# Substitutions in an antibody Fv against a dinitrogenase iron-molybdenum cofactor protein

The target was a dinitrogenase iron-molybdenum cofactor protein from Spirochaetota, or possibly one domain of it: MEQKKMKIAFPSNDRKHVEEHFGHAKEFVFCTLENGKVEATEYVTPPAHAPGVIPAFVHEQGASAIITGGMGGMAVDIFKGHGIDVILGATGTIEENLETFIKGDLESTGSVCDHSHDHG

The starting binder was an antibody Fv with heavy and light variable domains: VH: QVQLQESGPGLVKPSQTLSLTCSFSGFSVDEFIQLLGWIRQPSGKGLEWLAHINYDDNTRYNPSLKSRLTISKDTSKNQVSLKITSVTAADTAVYFCARLIRYFSEDTSWGQGTLVTVSS VL: DIQMTQSTSSLSASVGDRVTITCRASQSVVSRLNWYQQKPGKAVKLLIYWASSLQSGVPSRFSGSGSGTDYTLTISSLQQEDFATYFCQQNLRAPFTFGQGTKLEIK

Predicted starting complex, target first:
């Protein structure tokens, strides 16, 4: 029987905490979820930040969602165009955010940045 | 193919307990990234979310009805049930079960609804 | 709780008209807003999710816009099959509340 599977992206500088801004993160952490459990964790260095580059990178890794503290409106639109859900306002650890996500309780509470564009 | 089928009593007398069951096909009620729940609509009126339950039996209830509602999940039958105690004429409505896939938002599924009349 | 308000309960229009239906939230829902179509005897249909993303299989004459507390569903050229009740729902946090609905009727 084929299992339902999804991959969640987190910008992170220490492989533990979610970074506030996705565009300057040292790495991306990709967590593959299957049957309510983390089945794999991957650490990938992103390409240099430029318009559309990081959203395309996250898409190529097969992620269904990105969880981060903040993101510019142009970047949000580019992620949406790839079919990637964007959850903003995240703080704390990747583990804490994953647990809340799995329960269906993770809220997107942060604002899109008004005065600077994160060029995806 | 995803299908949701409500089953209910049709007619209930005031002060009794209303019991509803939703049977699902095309997916398992144990899928971790979904909320299964109930919504009602009095004749010619708006929609009211009542309750939902997740993979791990975490429940949420509409605060305006909270003491009268119980939602439960039966994995072996692939069903979700709702009970409403101490019904009055105000509980007369069409009752829908629904599957909400919150984060990916591309798929919500509703049953056709079942009419329940509370006759005084 | 986040309250959703559709100030227009009923709207009359003709085939070919441009129709706009509005929805206001009591606080920002951060574009976590869905639009649904309801016809008697049929399952409720998701049209728009995330404020502006068109659900697969939904005709391109439907579009969504807005942010914060104010959201709009637009039908660019009304078709005969579009006569239905439309409601918004916030998908930010439980309870996932609905607007009261706007019934679109033939003129």
């Amino acid at each position: 029987m084929e299992q339902k599977k999804m991959k969640i992206a987190f910008p992170s500088n220490d492989r533990k905490h979610v970074e506030e801004h996705f565009g300057h993160a040292k790495e991306f952490v990709f967590c593959t979820l299957e049957n309510g459990k983390v089945e794999a964790t991957e650490y990938v260095t992103p390409p240099a930040h430029a318009p559309g580059v990081i959203p395309a990178f996250v898409h190529e890794q097969g992620a269904s969602a990105i969880i981060t503290g903040g993101m510019g409106g142009m970047a949000v639109d580019i992620f949406k165009g790839h079919g990637i859900d964007v959850i903003l306002g995240a703080t704390g650890t990747i583990e804490e955010n994953l647990e809340t996500f799995i329960k269906g309780d993770l809220e997107s509470t942060g604002s899109v940045c008004d005065h600077s564009h994160d060029h995806g | 193919q995803v299908q949701l089928q409500e089953s209910g009593p049709g007619l209930v007398k005031p002060s009794q307990t209303l019991s509803l069951t939703c049977s699902f096909s095309g997916f398992s009620v144990d899928e971790f990234i979904q909320l299964l729940g109930w919504i009602r609509q009095p004749s010619g009126k708006g929609l009211e979310w009542l309750a939902h339950i997740n993979y791990d039996d975490n429940t949420r209830y509409n605060p305006s009805l909270k003491s009268r509602l119980t939602i439960s999940k039966d994995t072996s039958k692939n069903q979700v049930s709702l009970k409403i105690t101490s019904v009055t004429a105000a509980d007369t409505a069409v009752y829908f079960c629904a599957r909400l896939i919150r984060y990916f938002s591309e798929d919500t599924s509703w049953g056709q609804g079942t009419l329940v009349t509370v006759s005084s | 709780d986040i309250q959703m308000t559709q100030s227009t309960s009923s709207l009359s229009a003709s085939v070919g008209d441009r129709v706009t239906i509005t929805c206001r939230a009591s606080q920002s829902v951060v574009s976590r807003l869905n639009w649904y179509q309801q016809k008697p005897g049929k399952a409720v249909k998701l049209l728009i999710y995330w404020a502006s993303s068109l659900q697969s299989g939904v005709p391109s004459r439907f579009s969504g816009s807005g942010s914060g507390t104010d959201y709009t569903l637009t039908i660019s050229s009304l078709q005969q099959e579009d006569f239905a009740t439309y409601f918004c729902q916030q998908n930010l946090r439980a309870p996932f509340t609905f607007g009261q609905g706007t019934k679109l009727e033939i003129k």

The site combined target strand residues M6 and D85 to I87, helix residues K80 and F101 to K103, and several loops, including the one beginning at G104. The heavy chain covered the hydrophobic surface around target M6 and F101, while the light chain reached K80, D85 and E107. Numbering runs sequentially along each chain, without an antibody scheme.

All structures and binding effects here were computed, not measured. Each variant was made from the best design so far and compared with it.

## Heavy R102K

Lysine at this CDR-H3 position was predicted to impair binding severely. The arginine had hydrogen bonded to the backbone of target G104, and the variant could not be placed reliably on the target. Since lysine keeps the positive charge, the reach or hydrogen-bonding geometry of arginine probably mattered.

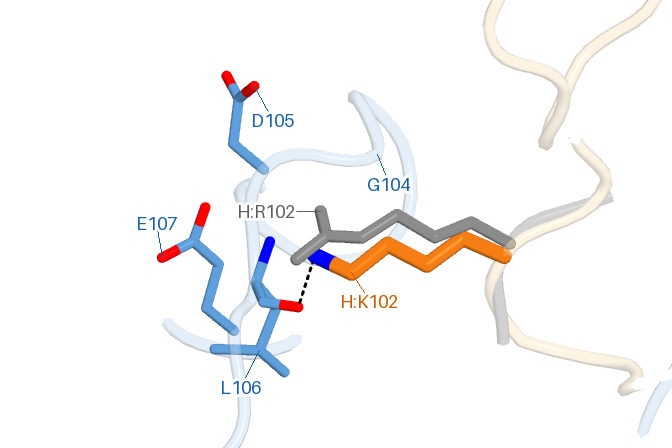
Heavy R102K, with the old side chain in gray, the new one in orange and target G104 to E107 in blue. In every panel, a dashed line is a polar contact in that particular model; some don't hold up in repeat predictions, and the text doesn't count them.

## Heavy F32S

Serine here in CDR-H1 made the design far less likely to bind, by the model. The phenylalanine had rested against target M6, L33, N35, G36 and I102. No dependable complex emerged with serine, which was probably too small and polar to cover that surface.

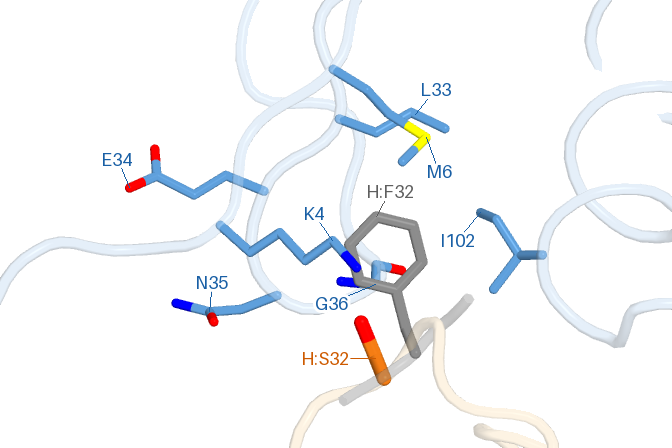
Heavy F32S laid onto the earlier design's pose, near target M6, L33 to G36 and I102.

## Heavy Y55R

The variant with arginine at this CDR-H2 position was expected to be a much weaker binder. The tyrosine had only grazed target N35, and the variant had no trustworthy pose, so the contacts did not explain the result. A new positive charge may have been unwelcome near target K103.

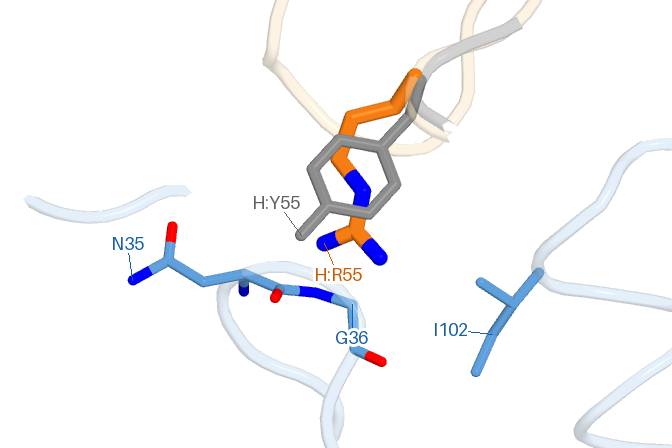
Heavy Y55R laid onto the earlier design's pose, beside target N35, G36 and I102.

## Heavy Y55V

Valine at the same position was predicted to leave binding about unchanged. The pose shifted, and the valine brushed target K103 where the tyrosine had brushed N35. Heavy I33 gained a backbone hydrogen bond with target I102, heavy L35 met target G104, and heavy N54 hydrogen bonded to target D105.

In exchange, heavy F32 left target M6 and L33, and heavy R60 lost its salt bridge to target D105. Gains and losses seemed to cancel, and the starting design stayed in place.

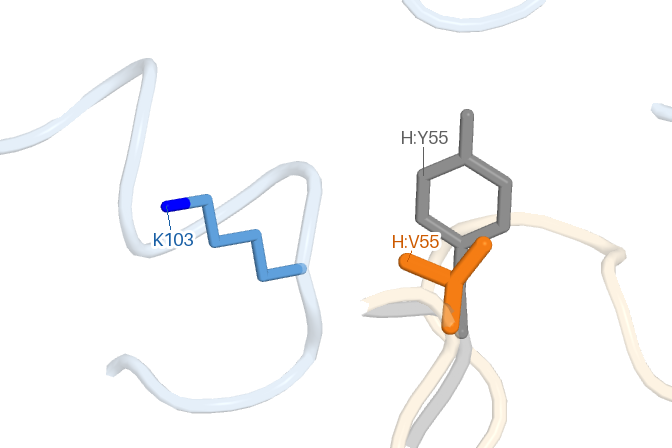
Heavy Y55V beside target K103, with the old binder laid onto the new pose.

## Heavy R102M

With methionine replacing this CDR-H3 arginine, the model rated the design far less likely to bind. No credible pose remained. Methionine is long and flexible, but its side chain cannot donate a hydrogen bond to the backbone of target G104. Taken with the lysine variant, this suggested that neither length nor charge alone was enough.

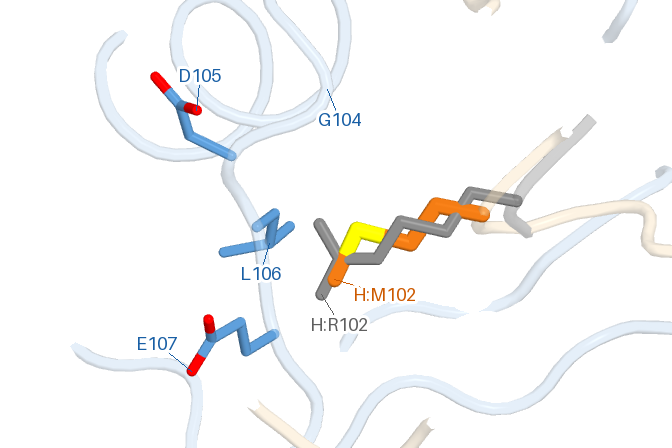
Heavy R102M next to target G104, D105, L106 and E107.

## Light R32H

Histidine at this CDR-L1 position was predicted to impair binding greatly. The arginine had formed a salt bridge with target D85 and a hydrogen bond to the backbone of V86. The variant's placement was uncertain, but a shorter, mostly neutral histidine would struggle to do both jobs.

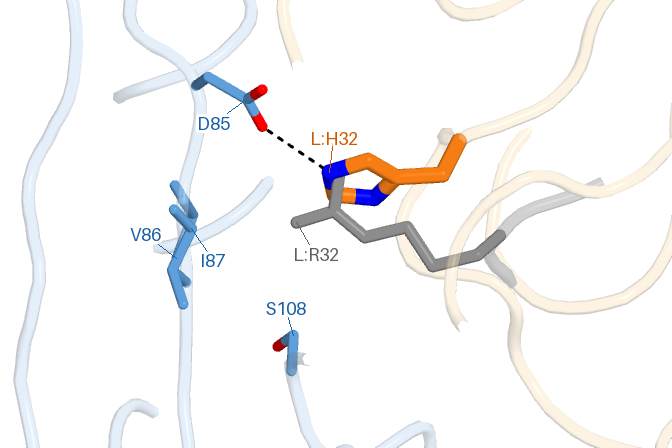
Light R32H with target D85, V86, I87 and S108.

## Light R32L

Leucine in place of the same arginine was expected to give a far weaker binder. The model found no convincing complex. A hydrocarbon side chain can neither pair with target D85 nor hydrogen bond to V86, so both substitutions here pointed toward a need for a long, positive donor.

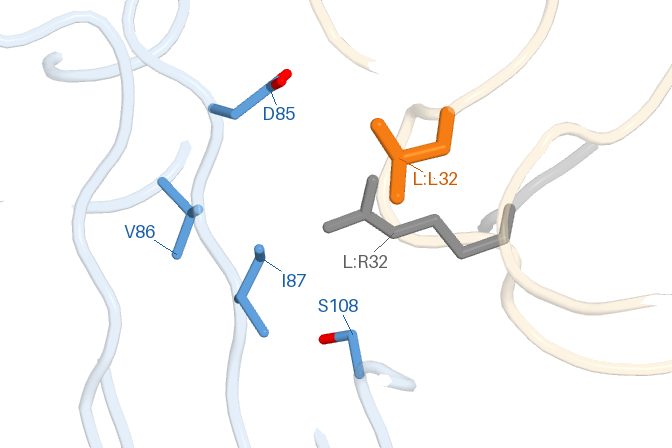
Light R32L near target D85 to I87 and S108.

## Heavy I101E

Glutamate at this CDR-H3 position left the design much less likely to bind, by the model. The isoleucine had made only glancing contact with target K4, and although glutamate might have paired with that lysine, no reliable pose resulted. The contacts offered little explanation. Perhaps a hydrophobic residue helped the loop hold its shape.

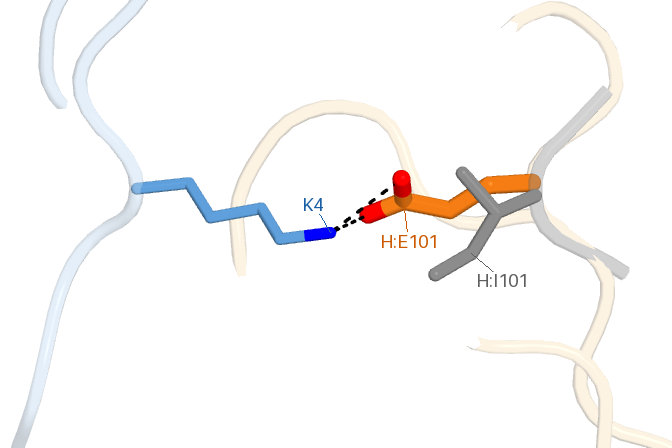
Heavy I101E beside target K4.

## Heavy Y103T

Exchanging this CDR-H3 tyrosine for threonine was predicted to impair binding sharply. The tyrosine had nestled among target I87, F101, G104 and L106 while hydrogen bonding to the backbone from G104 to L106. The variant could not be positioned with confidence, plausibly because threonine filled so little of that space.

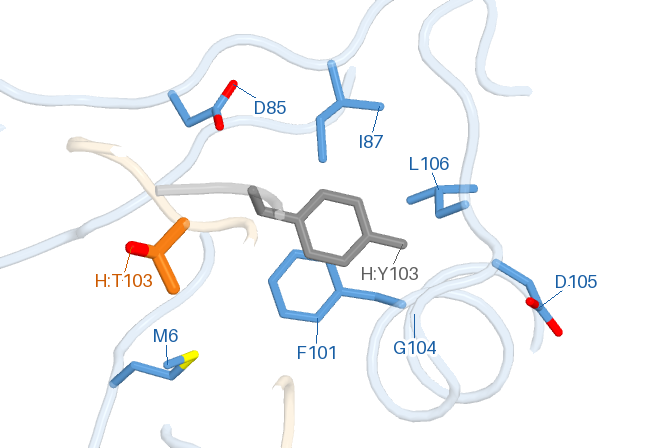
Heavy Y103T laid onto the earlier design's pose, among target I87, F101 and G104 to L106.

## Light L92N

With asparagine here in CDR-L3, the variant was expected to be a stronger binder. Leucine had only skimmed target E107 and S108, whereas asparagine sat against S108 and hydrogen bonded to its backbone. A small polar residue probably suited this polar loop better.

Elsewhere, light W50 gained contact with target I84, and heavy R99 no longer lay close to the like charge of target K4. This variant became the best design so far.

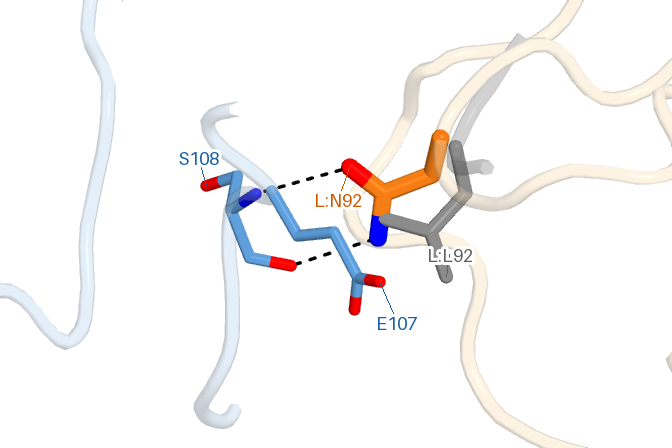
Light L92N alongside target E107 and S108.

## Heavy N58E

Glutamate at this CDR-H2 position was predicted to improve binding. The asparagine had scarcely reached target K103 and D105. Glutamate lay along K103 and formed a salt bridge with it, though it also brought a negative charge near D105.

Heavy F32, L35 and Y55 gained packing against target Q3, G104 and K103, respectively. Together, the gains apparently outweighed any repulsion, and the best design so far now carried light L92N + heavy N58E.

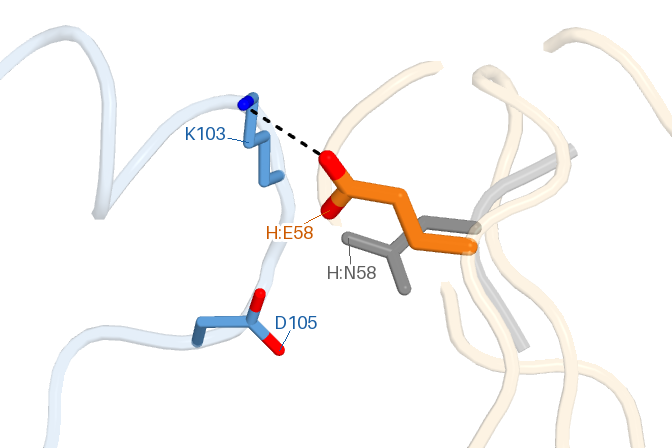
Heavy N58E with target K103 and D105.

## Heavy I33L

Swapping this CDR-H1 isoleucine for leucine made the design less likely to bind, by the model. Both residues touched target M6, F101 and I102, but leucine lacked the backbone-to-backbone hydrogen bond with I102. Heavy E31 and F32 also lost contact with target Q3, and heavy F32 with target I102.

New contacts from heavy S28 to target M1 and from light N92 to target E107 did not appear to compensate. Isoleucine branches closer to the backbone, which may have held the loop in a better shape.

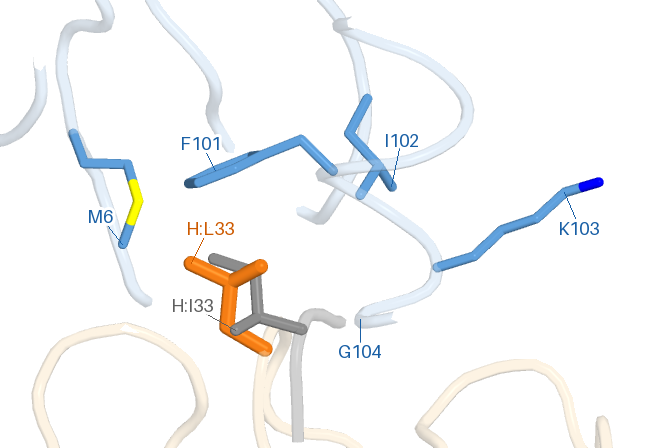
Heavy I33L near target M6 and F101 to G104.

## Light N92Y

Tyrosine at this CDR-L3 position was expected to make a much weaker binder. It kept the hydrogen bond to the backbone of target S108 and leaned against that residue, so its own contacts did not explain the drop.

The losses came elsewhere, in the packing of light V30 against target S108, heavy R102 against target D105, and heavy F104 against target F101. The bulky ring may have nudged the surrounding interface out of place. Asparagine was retained.

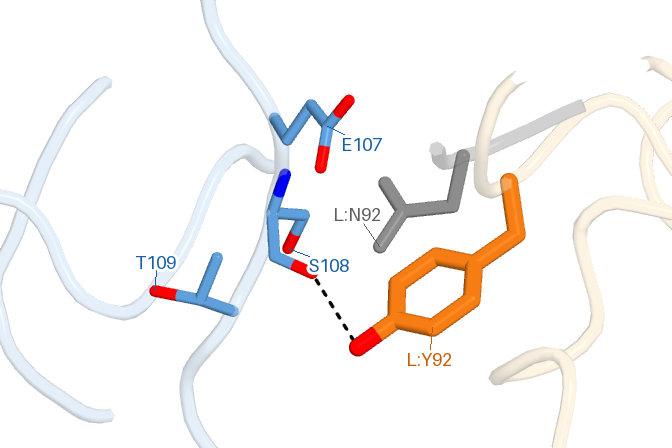
Light N92Y beside target E107, S108 and T109.

## Heavy F104L

Leucine for this CDR-H3 phenylalanine was predicted to impair binding. The ring had spanned target M6, S64, A65, D85 and F101. Leucine reached only S64 and D85, although its backbone still hydrogen bonded to D85.

Heavy L35 and R102 also lost packing against target G104 and D105, respectively, and heavy Y103 lost its hydrogen bond to the backbone of target F101. The pocket seemed to need the breadth of a ring as well as hydrophobicity.

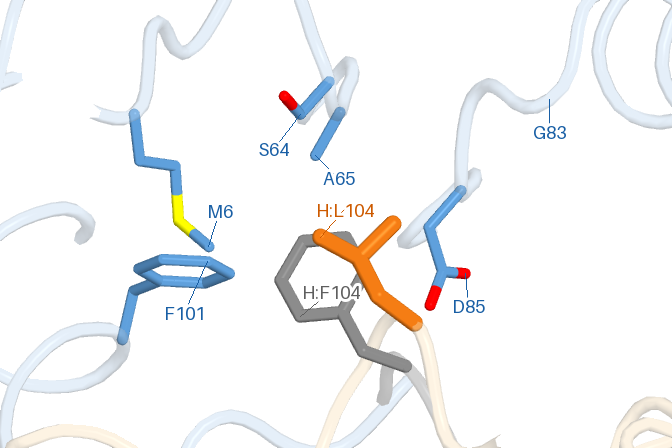
Heavy F104L among target M6, S64, A65, D85 and F101.

## Heavy Y55V on light L92N + heavy N58E

In this background, the variant with valine at heavy position 55 was expected to be a weaker binder. The tyrosine now rested on target I102 and K103, while valine made no lasting contact. Heavy N54 traded its hydrogen bond to the backbone of target K103 for one to D105. Heavy F32 lost contact with target Q3, and heavy F104 with target F101.

The same substitution had been neutral earlier, probably because the tyrosine then had less to lose. A residue's value can change with its neighbors.

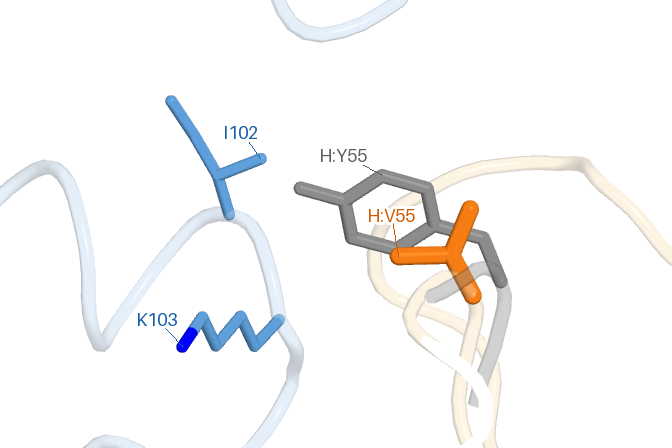
Heavy Y55V next to target I102 and K103.

## Heavy I101F

Phenylalanine at this CDR-H3 position made the design more likely to bind, by the model. Neither the old nor the new residue touched the target consistently, so direct contacts did not account for the gain. Given the glutamate result, one possibility was that a large hydrophobic side chain supported the loop carrying heavy R102, Y103 and F104. The substitution joined the best design so far.

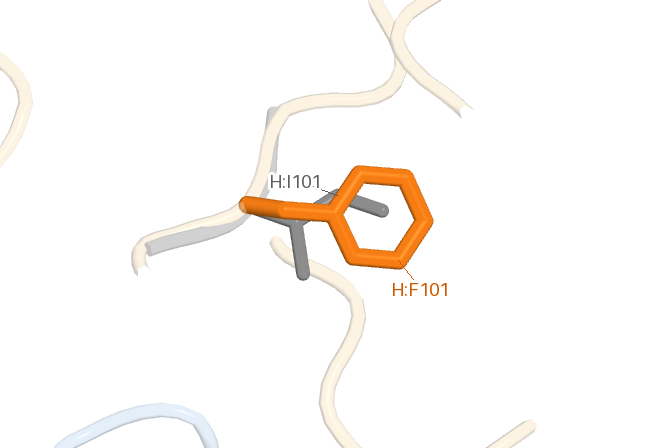
Heavy I101F, with no target residue close enough to be drawn.

## Heavy Y103N

Asparagine here in CDR-H3 was predicted to impair binding severely. It still touched target I87 and F101 and added packing and a hydrogen bond with D85. However, it gave up the tyrosine's packing against target G104 and L106 and its hydrogen bonds to the backbone of F101, D105 and L106. Heavy F104 also lost contact with target A65.

As with threonine, a small polar residue seemed unable to replace the tyrosine's hold on the target loop, and the substitution was dropped.

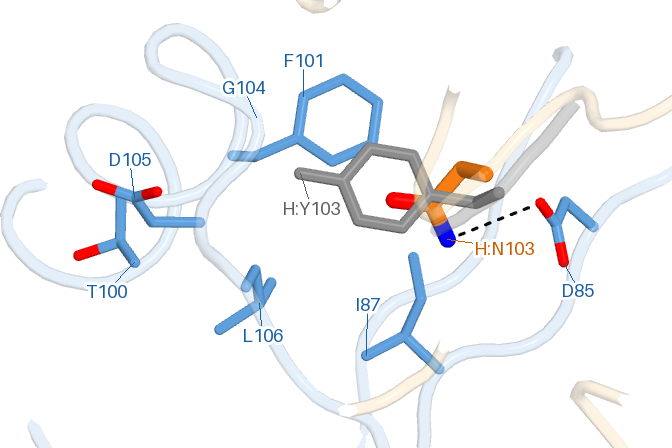
Heavy Y103N with target D85, I87, F101 and G104 to L106.

## Light L92N + heavy N58E + heavy I101F

The best design overall carried these three substitutions. It was expected to be a far stronger binder than the start, and its interface was predicted with confidence.

Its sequence was: VH: QVQLQESGPGLVKPSQTLSLTCSFSGFSVDEFIQLLGWIRQPSGKGLEWLAHINYDDETRYNPSLKSRLTISKDTSKNQVSLKITSVTAADTAVYFCARLFRYFSEDTSWGQGTLVTVSS VL: DIQMTQSTSSLSASVGDRVTITCRASQSVVSRLNWYQQKPGKAVKLLIYWASSLQSGVPSRFSGSGSGTDYTLTISSLQQEDFATYFCQQNNRAPFTFGQGTKLEIK

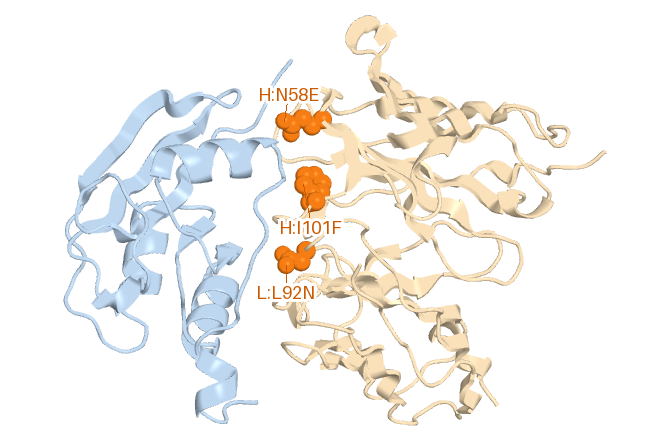
The whole final complex, with the target in pale blue, the binder in pale orange and the side chains that differ from the start as orange spheres.

## What this target wants from a binder

The predictions favored a hydrophobic core over target M6, I87, F101 and I102, built from aromatic heavy F32, Y103 and F104 and the beta-branched heavy I33. Heavy Y103 and I33 also hydrogen bonded to the target backbone.

Around that core, they favored matched charges: arginine at light 32 for target D85, arginine at heavy 102 for the G104 backbone and acidic D105 and E107, and glutamate at heavy 58 for target K103. Heavy R60 and light W50, S52 and R93 also made contacts but were never varied. Asparagine did best at light 92 beside target S108, tyrosine was preferred at heavy 55 once it lay against target I102 and K103, and phenylalanine did best at heavy 101 without steady target contact.

The predictions argued against shrinking the core aromatics, replacing the arginines at heavy 102 or light 32, putting a bulky ring at light 92, or introducing arginine at heavy 55 or glutamate at heavy 101. Even the conservative heavy R102K and heavy I33L were predicted to impair binding, so side-chain shape appeared to matter along with chemical class.